# A nanobody against ribonuclease VapC, residue by residue

Our starting design was a 120-residue nanobody, seated with all three CDR loops against a largely helical face of the bacterial ribonuclease VapC. Nothing was measured: every structure and outcome here was computed.

The target: MMHYVDTSALVKLVSLEAETGAMVAWAQSGVEVATSDISRTELMRAVRRADPALAERARDLLQRLTLITVTADVCDAAGRLDPPELRSLVAIHLSAALQLGDDLESVVTYDERLGAAARLLGIPVSAPG

The starting binder: QVQLQESGGGLVQAGGSLRLSCAASGSFSRIKIVGWYRQAPGKEREQVAGIDSIGNTLYADSVKGRFTISRDNDTVYLQMNSLKPEDTAVYYCAAYEFPSSRRKLISEYWGQGTQVTVSS

Modelled complex:
């Protein structure tokens, strides 16, 4: 069973933030983790803005994850997600998570919009803290 | 594999100071984040301070301004000033790494703990 982790949660494993200890404990518990190609872009841009010295750590983390390819089908499905006000990158994250089908156990995110959208679809959401 | 050993705990009067050390077997070079945690009797373990490999630090609100975390190549320190009876706890250091094995996303290593007792 897989947990989809978005960039807001991945960044807690790369940089030292208040939630880092909780995210580490969650990840240490032996969970299987997926994310998508969007997180390659988002995480690297975030660390380069904040502290470029963390770039190698971000790359190392990403290499350990199951990365869901953002295909045309994923983008098309994201375009159809409700509500229509959902921001495009949030919709792509959620569409990518849905590619896991019955293997999707939860979405792990600190982004309120992604969390709300996932809950609307009946997907368990957590933000370890 | 990393093994951690805390030292520097003990009995101190309120208002006093202690310096805790966390020494690692092996190199800290692969360790990205080191934290100090504490657990008082009947309470949950709580994070006190953290430091990453590039020097960023984090402190719990309850210790800000009194505690300072620092790092050299092989040792992480927690300088504890203006100690209060409420700081009485077992103090643990913990380290986190992305392990060589890809079976686990993250490995967490803990020391055995060192007792700090602050008398009033």
């Amino acid at each position: 069973m897989m947990h989809y982790v978005d960039t807001s949660a991945l960044v807690k494993l790369v940089s030292l933030e208040a939630e880092t200890g909780a995210m580490v404990a969650w990840a240490q518990s032996g969970v299987e983790v997926a994310t998508s190609d969007i997180s390659r872009t988002e995480l690297m841009r975030a660390v380069r803005r904040a502290d470029p010295a963390l770039a190698e750590r971000a790359r190392d983390l990403l290499q350990r994850l199951t990365l869901i390819t953002v295909t045309a089908d994923v983008c098309d499905a994201a375009g159809r997600l409700d509500p229509p006000e959902l921001r495009s990158l949030v919709a792509i994250h959620l569409s990518a998570a849905l590619q896991l089908g019955d293997d999707l156990e939860s979405v792990v995110t600190y982004d309120e919009r992604l969390g709300a959208a996932a809950r609307l679809l009946g997907i368990p959401v957590s933000a370890p803290g | 594999q990393v093994q951690l050993q805390e030292s520097g705990g003990g009995l101190v009067q309120a208002g006093g100071s202690l310096r805790l050390s966390c020494a690692a077997s092996g190199s800290f070079s692969r360790i990205k984040i080191v934290g100090w945690y504490r657990q008082a009797p009947g309470k949950e373990r709580e994070q006190v301070a953290g430091i990453d490999s590039i020097g960023n630090t984090l402190y719990a609100d309850s210790v800000k301004g009194r505690f300072t975390i620092s790092r050299d190549n092989d040792t992480v320190y927690l300088q504890m000033n203006s100690l209060k009876p409420e700081d009485t706890a077992v103090y643990y250091c913990a380290a986190y790494e992305f392990p060589s094995s890809r079976r686990k996303l993250i490995s967490e290593y803990w020391g055995q703990g060192t007792q700090v007792t602050v008398s009033s």

We number sequentially along each chain, without an antibody scheme. CDR1 and CDR2 lay against the target's Leu16 loop and its helix around Leu54 and Arg57, while CDR3 covered target Val24, Gln28, Leu61 and Arg64. Each mutant was made from the best binder so far, the parent sequence.

## CDR2 and the Arg57 helix

Against VapC, Asn56His made for a better predicted binder. The asparagine had only grazed target Leu16 and Asp51, whereas the larger histidine lay against Asp51 and hydrogen-bonded to it. Binder Asp52 also gained a salt bridge to target Arg57. Both polar links plausibly helped, and His56 was carried forward.

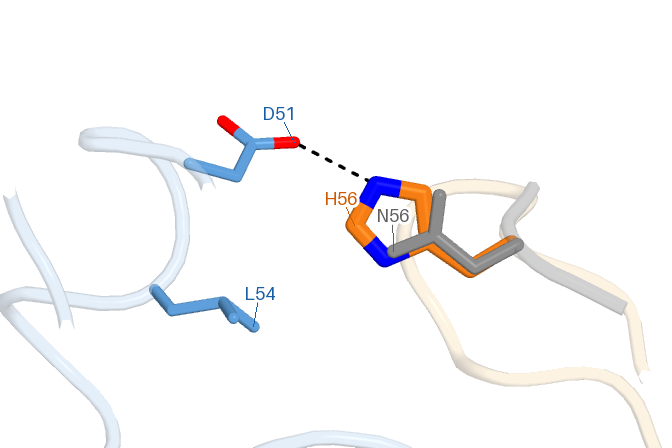
Asn56His, with the old side chain gray, the new one orange, and target Asp51 and Leu54 blue. The close-ups each come from a single predicted structure, whose polar contacts are dashed; the text counts only contacts that most of the models share.

In the modelled complex, the Ile54Leu mutant bound about as favorably as the parent sequence. Both isomers rested on target Ala53 and Leu54, a nonpolar patch that apparently accepted either shape. Ile54 stayed.

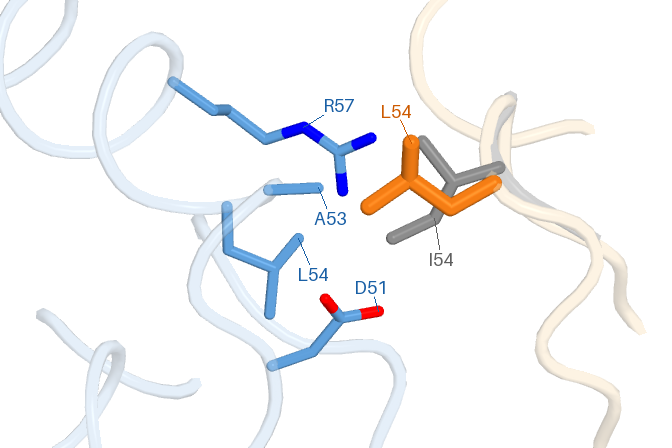
Ile54Leu beside target Ala53 and Leu54.

Given Asp52Leu, the mutant was expected to fall far short of the parent sequence. Leucine reached target Leu16 and Leu54 but gave up the salt bridge to target Arg57, which also lost its hydrogen bond from binder Ser53. New nonpolar contact seemingly could not repay stripping the arginine of these partners, so Asp52 remained.

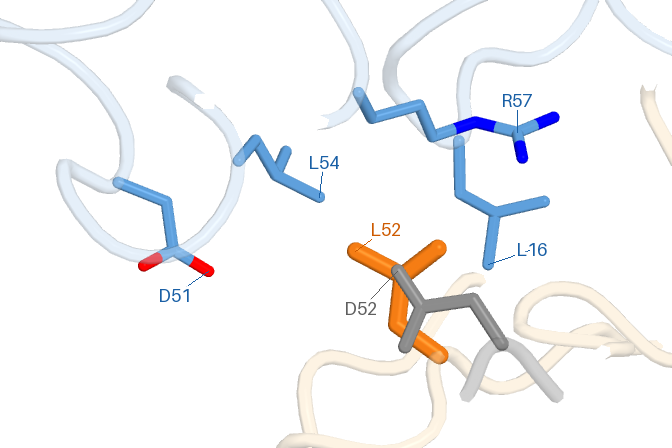
Asp52Leu among target Leu16, Leu54 and Arg57.

## CDR3 around Arg64

Arg102Asp+Leu105Tyr made for a far worse predicted binder and was discarded. Arg102 had sat against target Arg64 despite their like charges, and Leu105 had nestled among target Val33, Leu61, Arg64 and Leu65. Tyrosine may have been too bulky there, but the mutant could not be placed reliably, and neither substitution was tested alone.

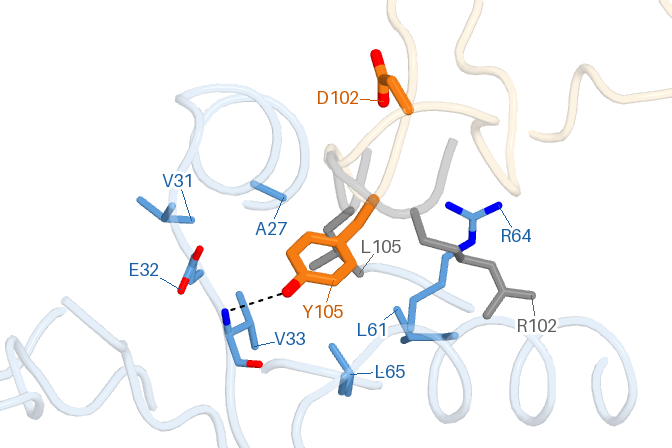
Arg102Asp+Leu105Tyr with target Val33, Leu61, Arg64 and Leu65.

In simulation, Pro99Trp bound far less favorably than the parent sequence and was dropped. Proline had made a backbone hydrogen bond to target Arg64. A large indole might crowd this loop, though no dependable structure emerged to show it.

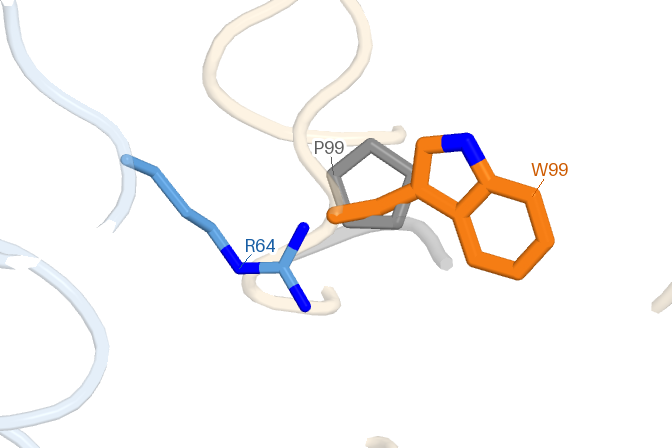
Pro99Trp near target Arg64.

With Pro99Ser+Ile106Val, the mutant was expected to surpass the parent sequence in binding, and both substitutions were kept. Serine preserved the backbone bond to target Arg64, and valine added target Val24 to the existing contacts with Ala27 and Gln28. Binder Lys32 gained a salt bridge to target Asp60, and binder Leu105 reached target Leu13. Binder Arg102 lost its contacts with target Gln63 and Arg64. Closer packing and less repulsion may have contributed, but we cannot credit either substitution separately.

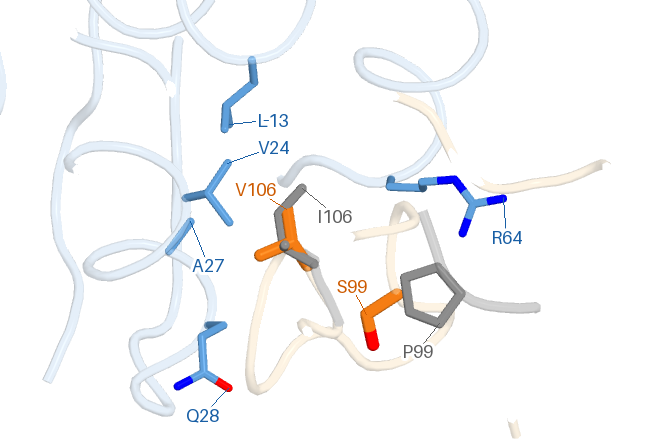
Pro99Ser+Ile106Val with target Val24, Ala27, Gln28 and Arg64.

## Between Leu16 and Arg57

Lys32Ser+Thr57Ala gave a worse predicted binder and was set aside. Serine traded lysine's salt bridge with target Asp60 for a hydrogen bond to target Arg57, while binder position 57 only skimmed target Leu16 either way. Binder Asp52 and Ser53 lost their polar links to that arginine, which may have been the real cost.

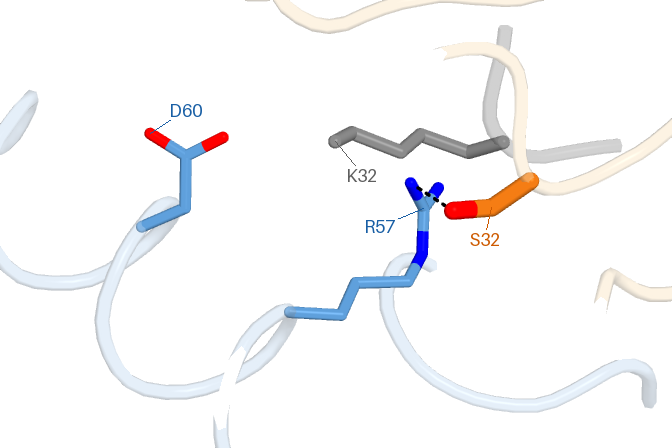
Lys32Ser beside target Arg57 and Asp60.

Modelled on the updated parent sequence, Ile54Leu again left binding about the same. Leucine covered target Ala53 and Leu54 just as isoleucine had, and it was not adopted.

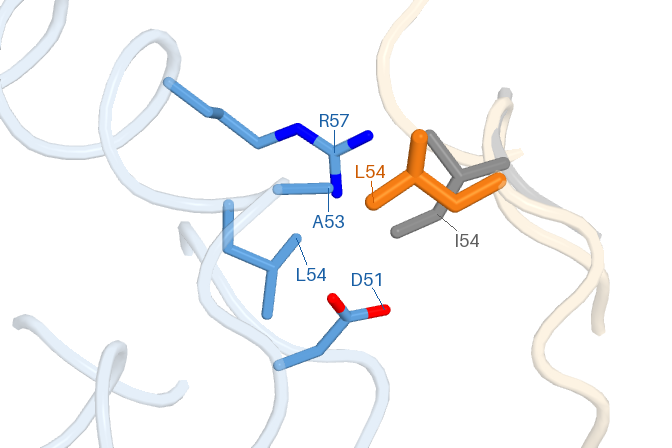
Ile54Leu with target Asp51, Ala53, Leu54 and Arg57.

Given Ile33Gly+Ile54Val+Tyr96Val, binding was expected to fall far below that of the parent sequence, which was retained. Glycine lost isoleucine's contact with target Leu16, although Val54 still met target Ala53 and Leu54. Val96 stayed on target Val24 but lacked tyrosine's hydrogen bond to the backbone of target Leu13. Shrinking these side chains together probably left the interface underfilled.

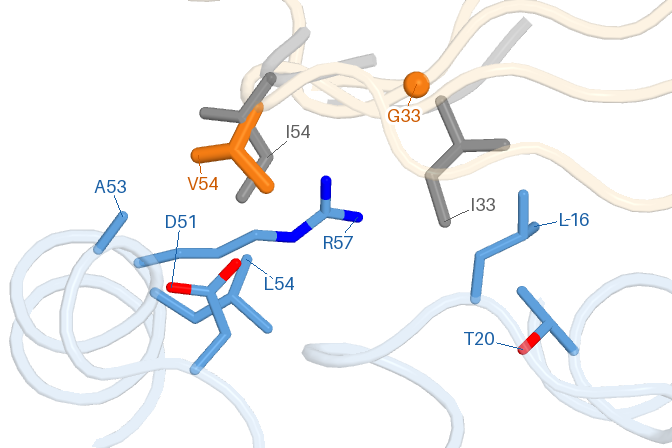
Ile33Gly+Ile54Val near target Leu16, Ala53, Leu54 and Arg57.

## The strand edge at Glu32

Arg103Ser made for an essentially unchanged predicted binder. The salt bridge to target Glu32 disappeared, but the backbone pairing with target Val31 survived, suggesting that the charge added little. Arg103 stayed.

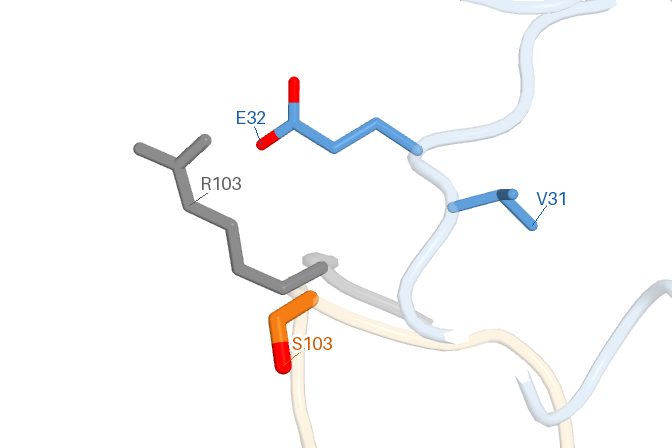
Arg103Ser beside target Val31 and Glu32.

In simulation, Asp52Tyr+Arg103His+Lys104Leu bound far less favorably than the parent sequence and was rejected. Asp52 and Arg103 had formed salt bridges to target Arg57 and Glu32, respectively, and Lys104 had leaned on target Gln28. Losing Asp52 was a reasonable suspect after Asp52Leu, but the mutant's placement was too uncertain to reveal a cause.

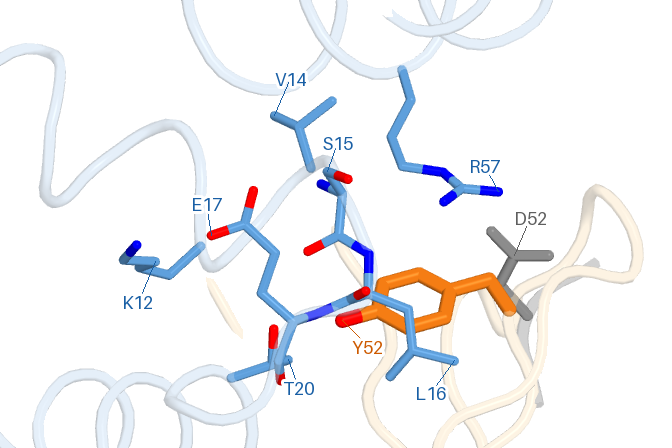
Asp52Tyr, with the mutant laid onto the earlier design's pose, near target Leu16, Thr20 and Arg57.

## The flanks at Asp60, Arg64 and Gln28

With Phe28Thr+Ile54Leu+Ser100Asp, the mutant was expected to outdo the parent sequence in binding, and it became the new parent. Binder position 28 had no lasting target contact before or after, and Leu54 kept the familiar patch on target Ala53 and Leu54. Where Ser100 had merely brushed target Arg64, aspartate formed a salt bridge, although binder Arg30 also came near that positive charge. Binder Val106 gained contact with target Leu13. The new charge pair offered a plausible explanation, but no mutant isolated it.

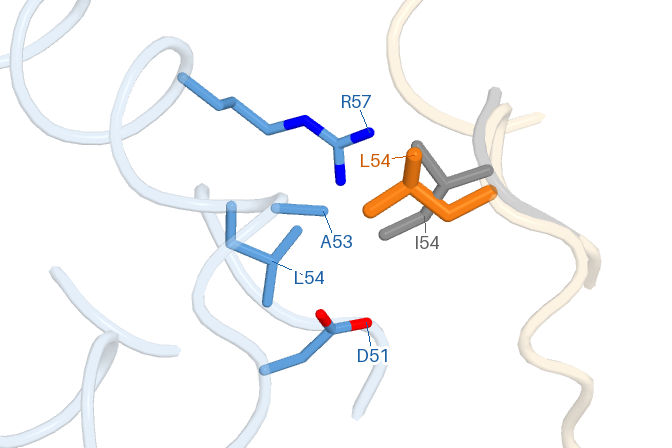
Ile54Leu against target Ala53 and Leu54, with Asp51 and Arg57 nearby.

Lys32Leu+Glu108Leu yielded a binder predicted to be about unchanged, and it was not kept. Leu32 still lay on target Arg57, and Leu108 on target Val24 and Gln28. The salt bridge to target Asp60 and the backbone hydrogen bond to Gln28 were gone, so neither appeared essential.

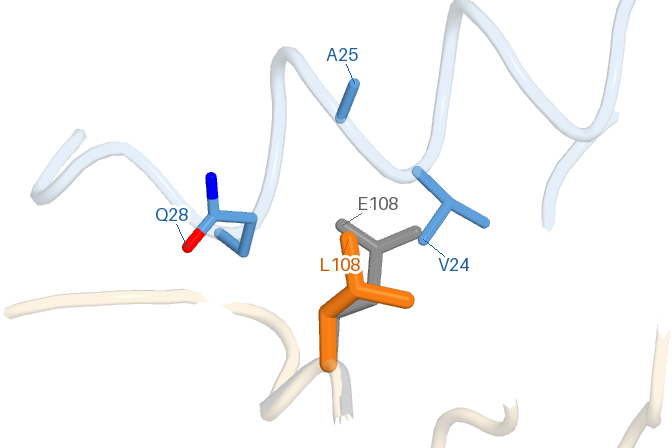
Glu108Leu beside target Val24, Ala25 and Gln28.

## The Leu16 loop and the helices under CDR3

In the modelled complex, Leu58Gln+Phe98His+Lys104Ala bound far less favorably than the parent sequence and was discarded. Gln58 retained the contacts with target Leu16, Glu17 and Ala18, and Ala104 still touched target Gln28. Unlike phenylalanine, His98 did not lie against target Arg57. It hydrogen-bonded to target Asp60, which lost its salt bridge with binder Lys32. Making positions 58 and 98 more polar may have weakened hydrophobic burial.

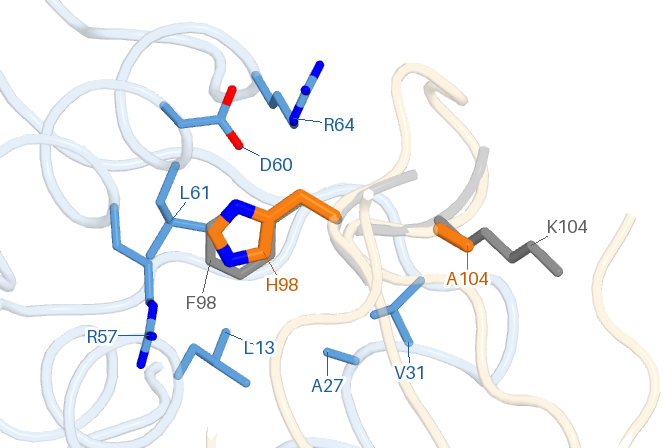
Phe98His+Lys104Ala with target Ala27, Arg57, Asp60, Leu61 and Arg64.

Given Leu58Tyr+Tyr96Arg, the mutant was expected to trail the parent sequence by a wide margin, and it was dropped. Tyr58 covered the same loop residues as leucine. Arg96 still met target Val24 but lost the hydrogen bond to target Leu13, and binder Leu105 and Val106 also slipped off Leu13. Together with the earlier valine, this suggested a role for Tyr96's ring and hydroxyl, though other substitutions accompanied both.

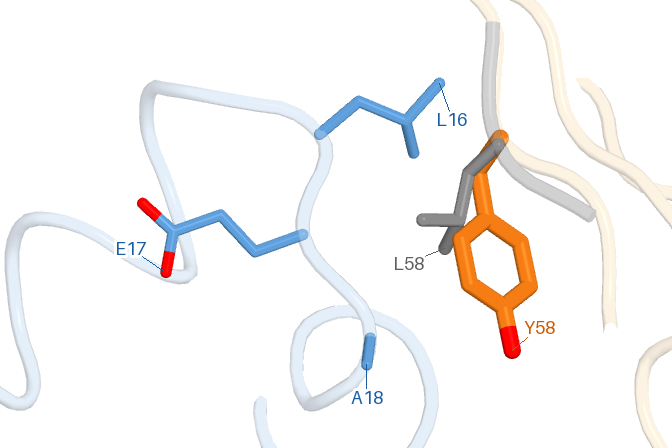
Leu58Tyr beside target Leu16, Glu17 and Ala18.

Against VapC, Gly50Asp+Leu58Val made for a worse predicted binder and was not retained. Aspartate pressed against target Leu16, which glycine had scarcely reached, while the shorter valine kept target Leu16 and Glu17 but lost Ala18. A charge against a hydrophobic side chain, thinner coverage of the loop, or both could have been responsible.

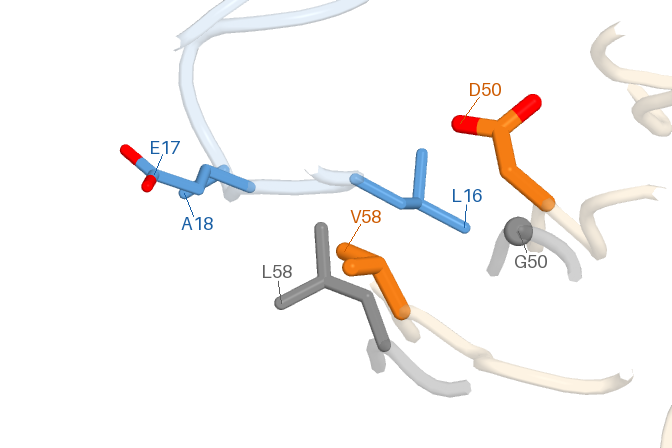
Gly50Asp+Leu58Val with target Leu16, Glu17 and Ala18.

In simulation, Glu108Leu alone bound about as favorably as the parent sequence. Leucine maintained contact with target Val24 and Gln28. The backbone bond to Gln28 vanished, as did binder Val106's contact with target Leu13, apparently at little net cost. Glu108 stayed.

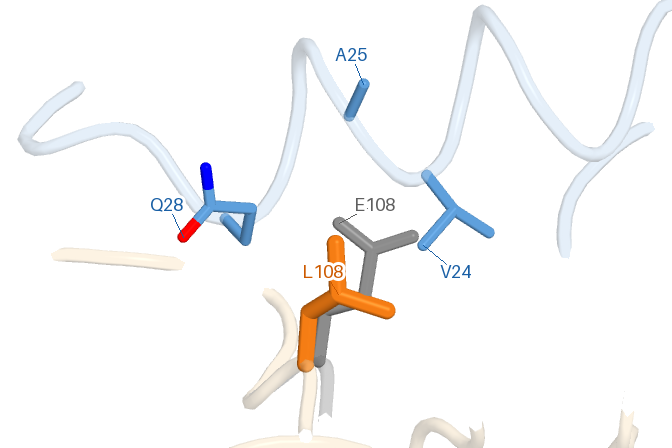
Glu108Leu near target Val24, Ala25 and Gln28.

## The whole interface

The best design carried Phe28Thr+Ile54Leu+Asn56His+Pro99Ser+Ser100Asp+Ile106Val. It was predicted to bind far better than the starting design, with a confidently modelled interface.

Its sequence: QVQLQESGGGLVQAGGSLRLSCAASGSTSRIKIVGWYRQAPGKEREQVAGIDSLGHTLYADSVKGRFTISRDNDTVYLQMNSLKPEDTAVYYCAAYEFSDSRRKLVSEYWGQGTQVTVSS

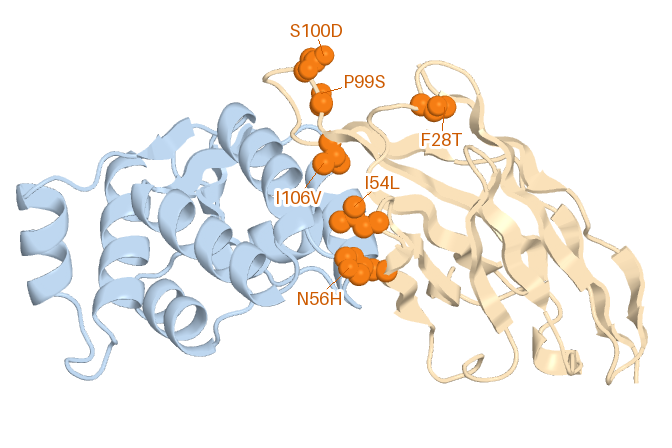
The final complex, with the target pale blue, the binder pale orange, and side chains that differ from the start as orange spheres.

So what did VapC want? The predictions favored polar partners for its charged residues: binder Asp52 and Ser53 at target Arg57, binder His56 at target Asp51, and possibly binder Asp100 at target Arg64. They also favored hydrophobic or aromatic side chains at binder Ile33, Leu58, Tyr96, Phe98 and Leu105, with a small residue at 99 and valine at 106, although most of that evidence came from combined substitutions.

Binder position 54 accepted either leucine or isoleucine, and the charges at 32, 103 and 108 looked dispensable. The predictions argued most directly against a hydrophobic replacement for Asp52 and a bulky residue at 99, and more tentatively against shrinking the binder's nonpolar contact residues or putting polarity and charge among them.